Interface replacements in a nanobody against a Clostridium helix-turn-helix protein

The starting design is a 125-residue nanobody that sets all three of its binding loops, CDR1 to CDR3, against helices and adjoining loops of a helix-turn-helix domain protein from Clostridium. All structures and binding outcomes described here are computed predictions, not measurements.

Target sequence: MVVNRDVIRTLLKENQWSQNELANRVGVSRVTISRILNNKRGAGRKVIGGLIRTFPNQGVSTLFIDIYKNKEEVL

Starting design: EVQLVESGGGVVQPGGSLRLSCAASGFTFSKRIMYWYRQAAGIERELIASILPSGRGFYVDSVKGRFTISRDNSENTMYLQMNSLRAEDTGLYYCAKLRPIGSGSGSGGSPSNYWGQGTLVTVSS

The two are predicted to dock like this:
Amino acid sequence: MVVNRDVIRTLLKENQWSQNELANRVGVSRVTISRILNNKRGAGRKVIGGLIRTFPNQGVSTLFIDIYKNKEEVL
Amino acid sequence: EVQLVESGGGVVQPGGSLRLSCAASGFTFSKRIMYWYRQAAGIERELIASILPSGRGFYVDSVKGRFTISRDNSENTMYLQMNSLRAEDTGLYYCAKLRPIGSGSGSGGSPSNYWGQGTLVTVSS
């Protein structure tokens, strides 16, 4: 999964959070958050799970660019 | 207080088009992610699209390529252009302003999710 970086930046603004505050809630370092927000690379499982837990109302299709859904096995 | 009012629903034939509107007030619309949900009979509401303050939209797979979300921040209005409508698109369509955090933090965001009353879309053959 790849993080929708613009969505995350917007959520930080809506909550008036720093990247450090997000890092604390996700359970990773501030450097990890900075790299994710400035890099097009995919996020690790800890970051993905932490973002879903931190922003449960936003939905996976909002938080992530999710090509994995094209392989959805349940109808 | 926050108010969301949907309009533009109606009855159309399969393959038809409708454009929904969501008029927003009571908050800084231009700074918020906004959402369209729909609810078919007997099913929980499902997210179908979301839109950033910038106007960039995101969609669930079932509507990609057929629906386009947009917004006019100067008019505090969000839109959903629905093309190539199918019978399974029938339902009550809601716009939403959702909490930007789930765990009840005191960080200045709205403490509640807000929904409009919904606008009905019926796609019938």
């Amino acid at each position: 999964m790849v993080v929708n970086r613009d969505v995350i930046r917007t959520l930080l603004k809506e909550n008036q959070w720093s990247q450090n505050e997000l890092a604390n809630r996700v359970g990773v370092s501030r450097v990890t958050i900075s790299r994710i927000l400035n890099n097009k690379r995919g996020a690790g499982r800890k970051v993905i799970g932490g973002l879903i837990r931190t922003f449960p109302n936003q939905g996976v299709s909002t938080l992530f660019i999710d090509i994995y859904k094209n392989k959805e096995e349940v109808l | 207080e926050v108010q969301l009012v949907e309009s533009g629903g109606g009855v159309v034939q399969p393959g038809g088009s409708l454009r929904l509107s969501c008029a927003a007030s009571g908050f800084t619309f231009s700074k918020r992610i906004m959402y369209w949900y729909r609810q078919a009979a007997g099913i929980e509401r499902e997210l179908i699209a979301s839109i950033l303050p910038s106007g960039r939209g995101f969609y669930v797979d079932s509507v990609k390529g057929r629906f386009t979300i947009s917004r006019d921040n100067s008019e505090n209005t969000m839109y959903l252009q629905m093309n190539s409508l199918r019978a399974e698109d029938t339902g009550l369509y809601y716009c939403a302003k959702l909490r930007p955090i789930g765990s009840g933090s005191g960080s200045g965001g709205s403490p509640s999710n807000y929904w409009g009353q919904g606008t009905l879309v019926t796609v019938s053959s």

Numbering is sequential along each chain, not by an antibody scheme, and residues are the binder's unless assigned to the target. Ile33, Leu52, Pro53 and Phe58 cover the target surface from Asn4 to Leu11, while Tyr35 and Ser50 hydrogen-bond to target Gln58 and Thr62, respectively. CDR3 reaches target Asn15, Trp17 and Asn57. Each mutant is built on and compared with the baseline, the best design so far.

Ile33Met alters a CDR1 residue that rests on target Thr10 and Leu11 and makes a backbone hydrogen bond to target Glu14. With it in place, the binder is predicted to match the baseline, which stands. Methionine keeps these contacts and reaches target Val7, apparently to little effect.

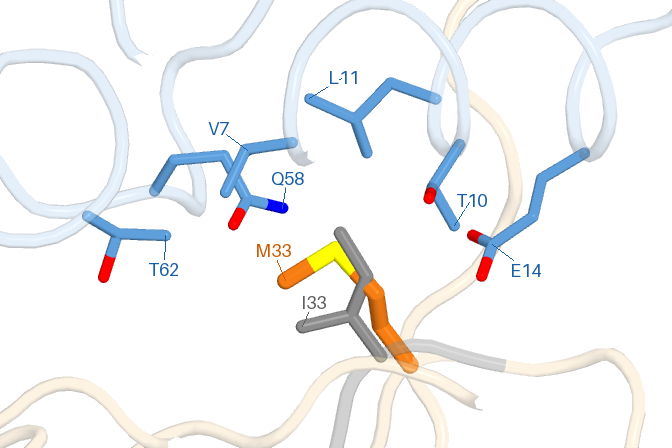
Ile33Met near target Val7, Thr10, Leu11 and Glu14, with the old side chain gray, the new one orange and target residues blue. In every panel, a dashed line is a polar contact in that particular model; only those that persist from model to model count as bonds in the text.

Asn113Phe changes a CDR3 residue that grazes target Asn57. Predicted binding is on par with the baseline, and the replacement is set aside. The ring lies against target Asn57, but the pose shifts and Arg56 loses its salt bridge to target Asp6, so gains and losses may cancel.

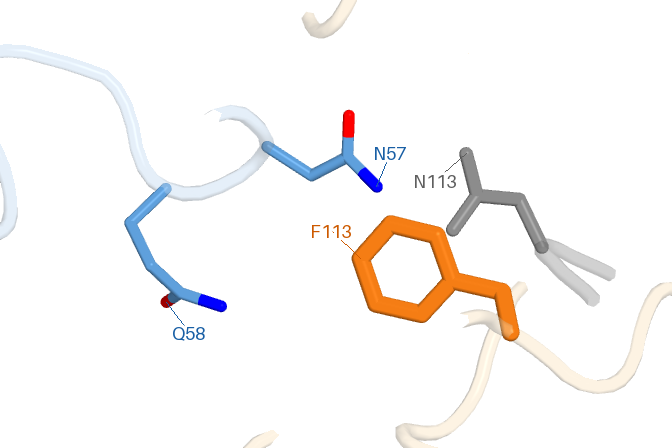
Asn113Phe beside target Asn57 and Gln58.

Arg32Lys, Gly102Val and Asn113Asp come together. Arg32, in CDR1, leans on target Glu14, while in CDR3 Gly102 skims target Thr54 and Pro56, and Asn113 skims target Asn57. The combination renders the binder less potent in prediction and is dropped. No reliable pose emerges, so contacts cannot identify the cause.

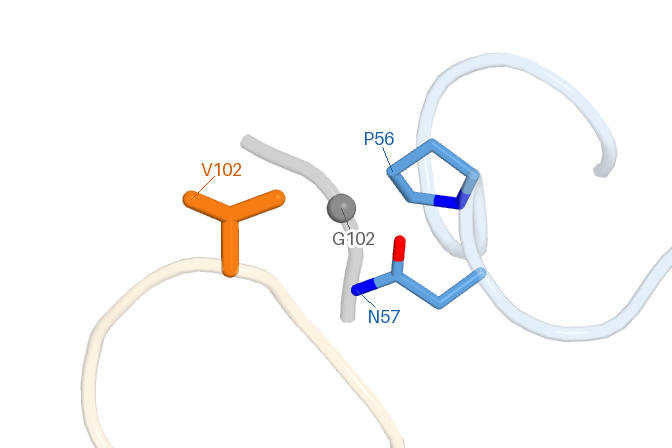
Gly102Val near target Pro56 and Asn57.

Leu98Asn puts an amide in place of a CDR3 leucine lying against target Asn57. It leaves computed binding as it is and is not kept. The pose moves, and the asparagine only brushes target Leu11, Asn57 and Gln58. New hydrogen bonds from Tyr37 and the Ile101 backbone may offset the contacts lost.

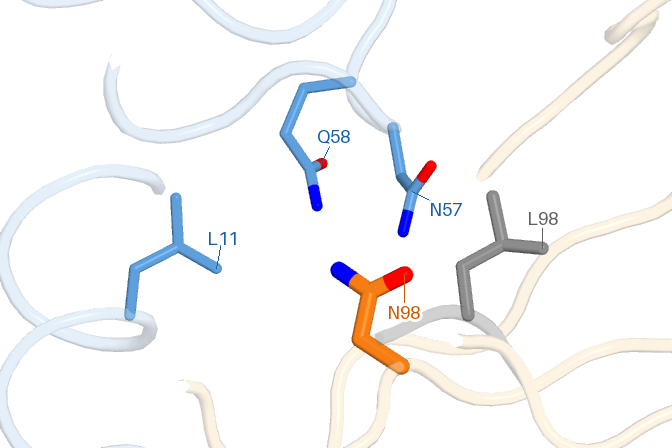
Leu98Asn among target Leu11, Asn57 and Gln58.

The next mutant joins Ile33Met, over target Thr10 and Leu11, with Ser103Pro and Ser105Gly in CDR3. Ser103 has no stable partner, and Ser105 just reaches target Arg25. Interaction is expected to be favored, and this becomes the baseline. Met33 again adds target Val7, Pro103 grazes target Arg25, Gly105 lies free, and framework Tyr37 bonds to the backbone of target Asn57. Since Ile33Met alone was neutral, the loop changes probably contribute, perhaps by reshaping CDR3.

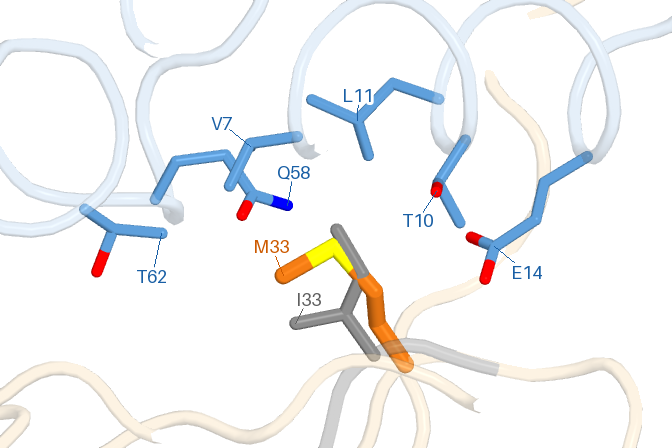
Ile33Met with target Val7, Thr10, Leu11 and Glu14.

Asn113Phe is tried on this baseline, where the asparagine still hardly meets target Asn57. Modelled affinity is higher, and the replacement is kept. The ring settles on target Asn57, Leu98 meets target Glu14, Pro103 meets target Gln16, and Gly102 bonds backbone to backbone with target Asn15. Its earlier neutrality suggests that the benefit depends on the surrounding loops.

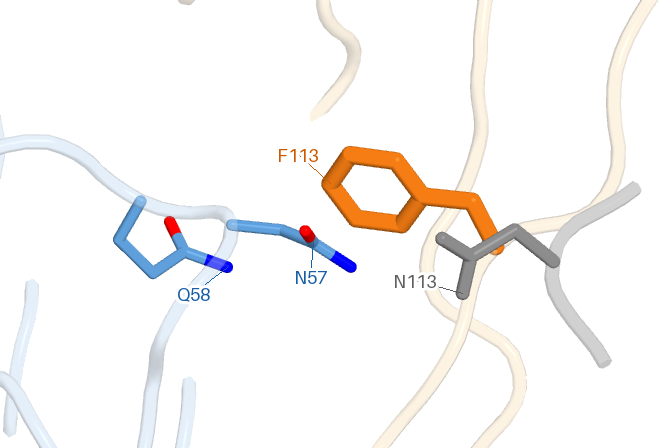
Asn113Phe with target Asn57 and Gln58.

Phe58Tyr adds a hydroxyl to a CDR2 ring contacting target Asn4, Val7 and Thr62. With it, the binder is predicted to outbind the baseline, and it is carried forward. Tyrosine stays against target Asn4 and Val7 and hydrogen-bonds to that asparagine. The likely advantage is that one side chain serves both a polar and a nonpolar neighbor.

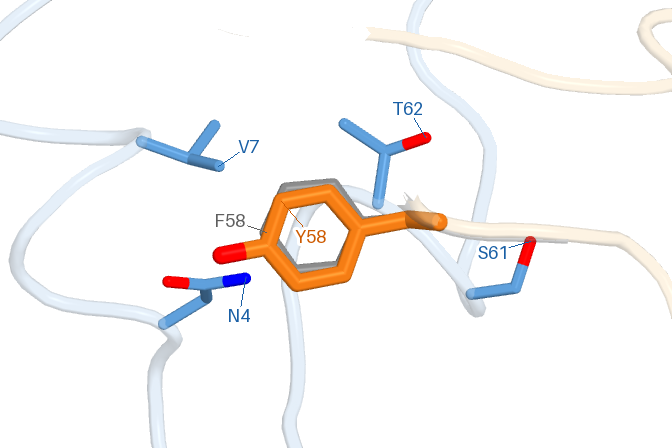
Phe58Tyr near target Asn4, Val7, Ser61 and Thr62.

Gly109Ile changes a CDR3 residue whose backbone bonds to target Arg25. Computed binding is level with the baseline, which is retained. The bond persists and the new side chain finds no partner, consistent with a position that acts through its main chain.

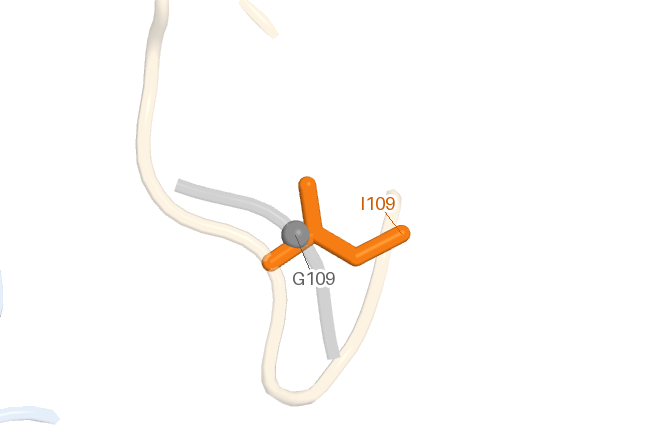
Gly109Ile, with no target residue near enough to be drawn.

Arg32Ser and Phe113Asn shorten side chains resting on target Glu14 and Asn57, respectively. The pair makes the binder far less potent in prediction and is discarded. Both new residues scarcely reach those partners, the pose shifts, and CDR3 loses backbone hydrogen bonds to target Asn15 and Trp17. Undoing the phenylalanine plausibly explains part of the loss, but the share of Ser32 is unknown.

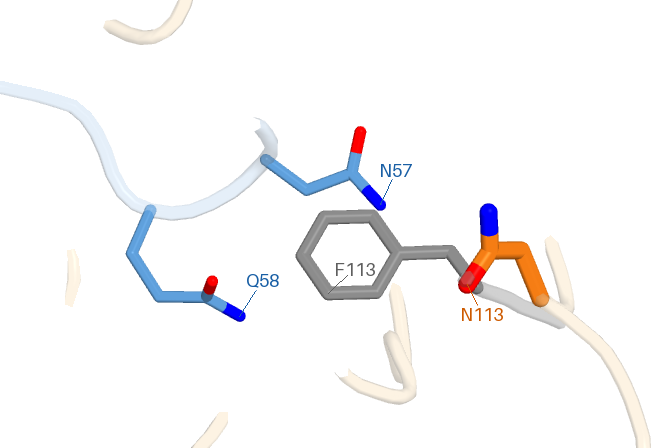
Phe113Asn beside target Asn57 and Gln58.

Arg56Lys changes a CDR2 residue that now forms a salt bridge with target Glu73. It leaves predicted binding unchanged and is not adopted. Lys56 has no lasting contact, but framework Lys64 pairs with target Glu73, possibly compensating.

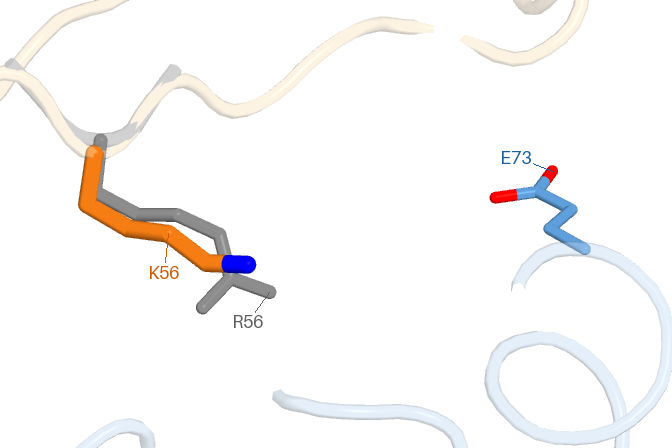
Arg56Lys near target Glu73.

Gly102Ile adds a branched side chain where the CDR3 backbone now bonds to target Trp17. Interaction is expected to be disfavored, so glycine stays. Isoleucine loses the bond and only skims target Asn15 and Gln16. Glycine's small size or backbone freedom probably lets the loop approach the tryptophan.

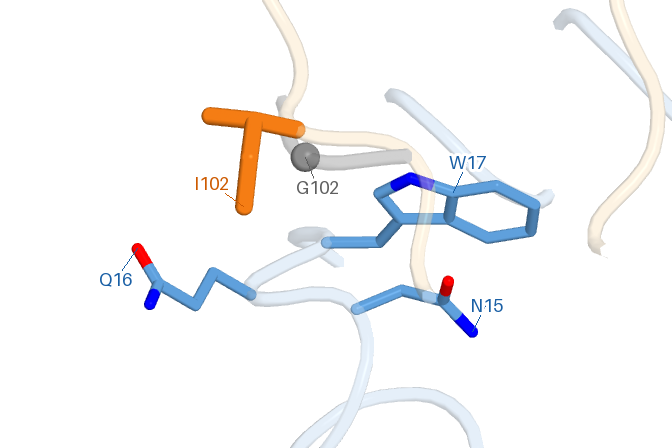
Gly102Ile alongside target Asn15, Gln16 and Trp17.

Arg32Lys and Ser110Val alter residues lying on target Glu14 and, from CDR3, target Pro56. The mutant's computed affinity is higher, making it the baseline. Both contacts remain, and Lys64 no longer sits near the like charge of target Lys69. Valine may suit the nonpolar proline ring better than serine does, although neither replacement is tested alone.

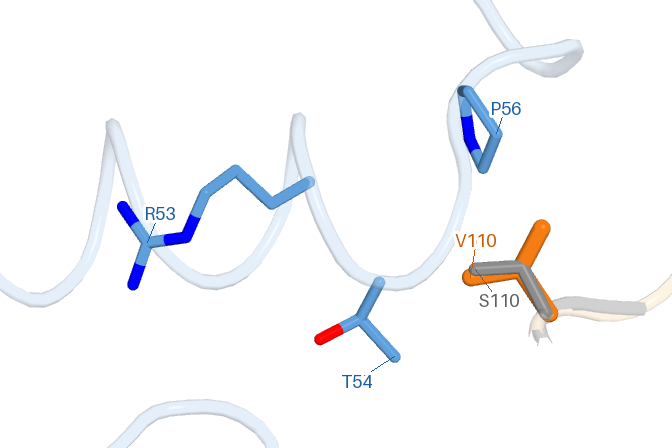
Ser110Val near target Arg53, Thr54 and Pro56.

Tyr58Leu, Pro100Tyr and Pro103Tyr change the ring on target Asn4 and Val7 and the CDR3 prolines on target Asn15 and Gln16. With these in place, the binder is predicted to fall far short of the baseline, and they are dropped. It cannot be placed with confidence. Loss of the hydroxyl at position 58 or of proline rigidity could be responsible.

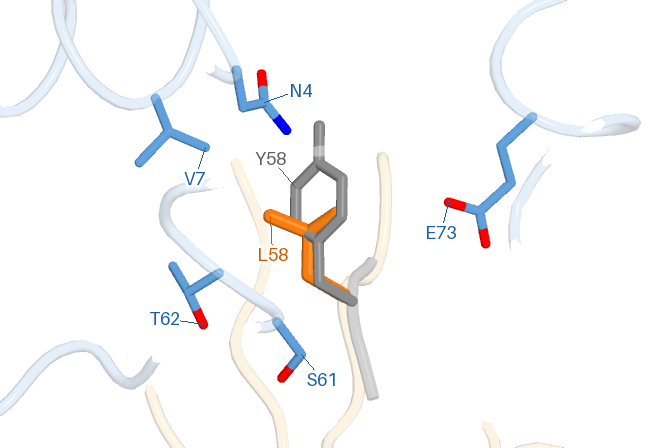
Tyr58Leu near target Asn4, Val7 and Thr62.

Leu52Lys, Gly106Asp and Pro111Val follow. Leu52, in CDR2, covers target Asp6 and Val7; in CDR3, Gly106 has no regular partner and Pro111 nestles against target Trp17 and Phe55. Predicted binding is far worse than that of the baseline, which stands. No dependable pose is available to explain this, though a charge beside target Val7 or loss of the proline's aromatic contacts could be costly.

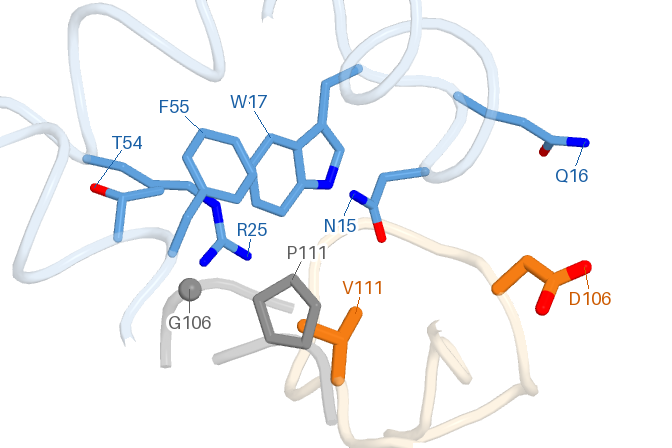
Pro111Val and Gly106Asp laid onto the baseline pose, with target Trp17, Arg25 and Phe55 among the residues drawn.

Met33Leu is combined with Gly106Pro, Ser107Pro and Gly109Ile in CDR3. Met33 covers target Val7, Thr10 and Leu11, Gly106 and Ser107 lack steady partners, and the Gly109 backbone bonds to target Arg25. The set renders the binder more potent in prediction and is carried forward. Leu33 and Ile109 preserve the old contacts, both prolines brush target Arg25, and Ser50 and Pro103 close onto target Thr62 and Trp17, respectively. The prolines may stiffen the loop in a useful shape, but their effect is not isolated.

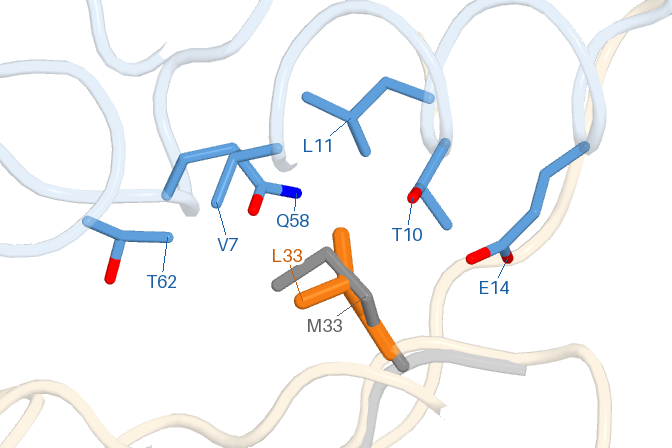
Met33Leu against target Val7, Thr10, Leu11 and Glu14.

Ile101Thr changes a CDR3 residue that lies on target Trp17 and bonds through its backbone to target Asn15. It leaves modelled binding about the same, and isoleucine is retained. Threonine keeps the backbone bond and trades nonpolar contact with the tryptophan for a hydrogen bond, seemingly an even exchange.

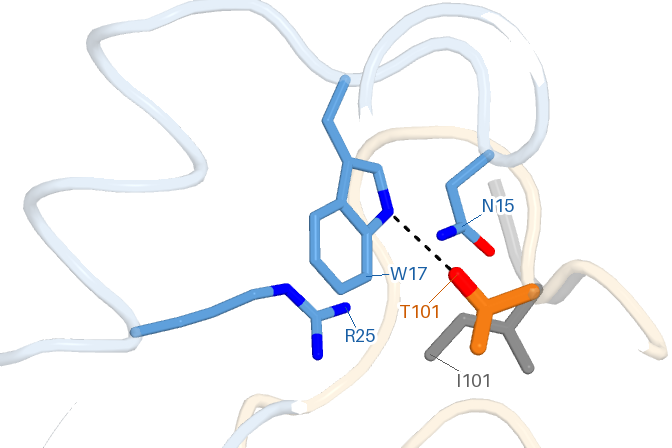
Ile101Thr near target Asn15, Trp17 and Arg25.

The best design overall carries Arg32Lys, Ile33Leu, Phe58Tyr, Ser103Pro, Ser105Gly, Gly106Pro, Ser107Pro, Gly109Ile, Ser110Val and Asn113Phe. It is predicted to bind far better than the starting design, with a confidently modelled interface.

Final design: EVQLVESGGGVVQPGGSLRLSCAASGFTFSKKLMYWYRQAAGIERELIASILPSGRGYYVDSVKGRFTISRDNSENTMYLQMNSLRAEDTGLYYCAKLRPIGPGGPPGIVPSFYWGQGTLVTVSS

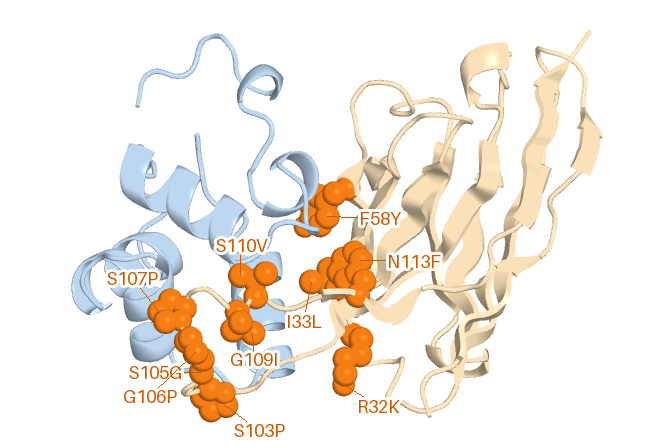
The whole final complex, with the target pale blue, the binder pale orange and side chains that differ from the start as orange spheres.

The predictions favor a binder that covers target Val7, Thr10 and Leu11 with nonpolar side chains at positions 33, 52 and 53. Around these, hydroxyls from Tyr58, Tyr35, Ser50 and Tyr37 bond to target Asn4, Gln58, Thr62 and the Asn57 backbone, respectively. A long, basic residue at 32 suits target Glu14, and phenylalanine at 113 suits target Asn57, given supportive neighboring loops.

In CDR3, they favor a proline-rich loop whose backbone bonds to target Asn15, Trp17, Glu21 and Arg25, with glycine at 102, valine at 110 against target Pro56, and proline at 111 against target Trp17 and Phe55. Positions 56, 98, 101 and 109 tolerate the alternatives tried. The predictions argue against a branched side chain at 102. On the less specific evidence of combined replacements, they also argue against shortening 32 and 113 together, giving up Tyr58 along with the prolines at 100 and 103, and introducing charges at 52 and 106 while removing Pro111.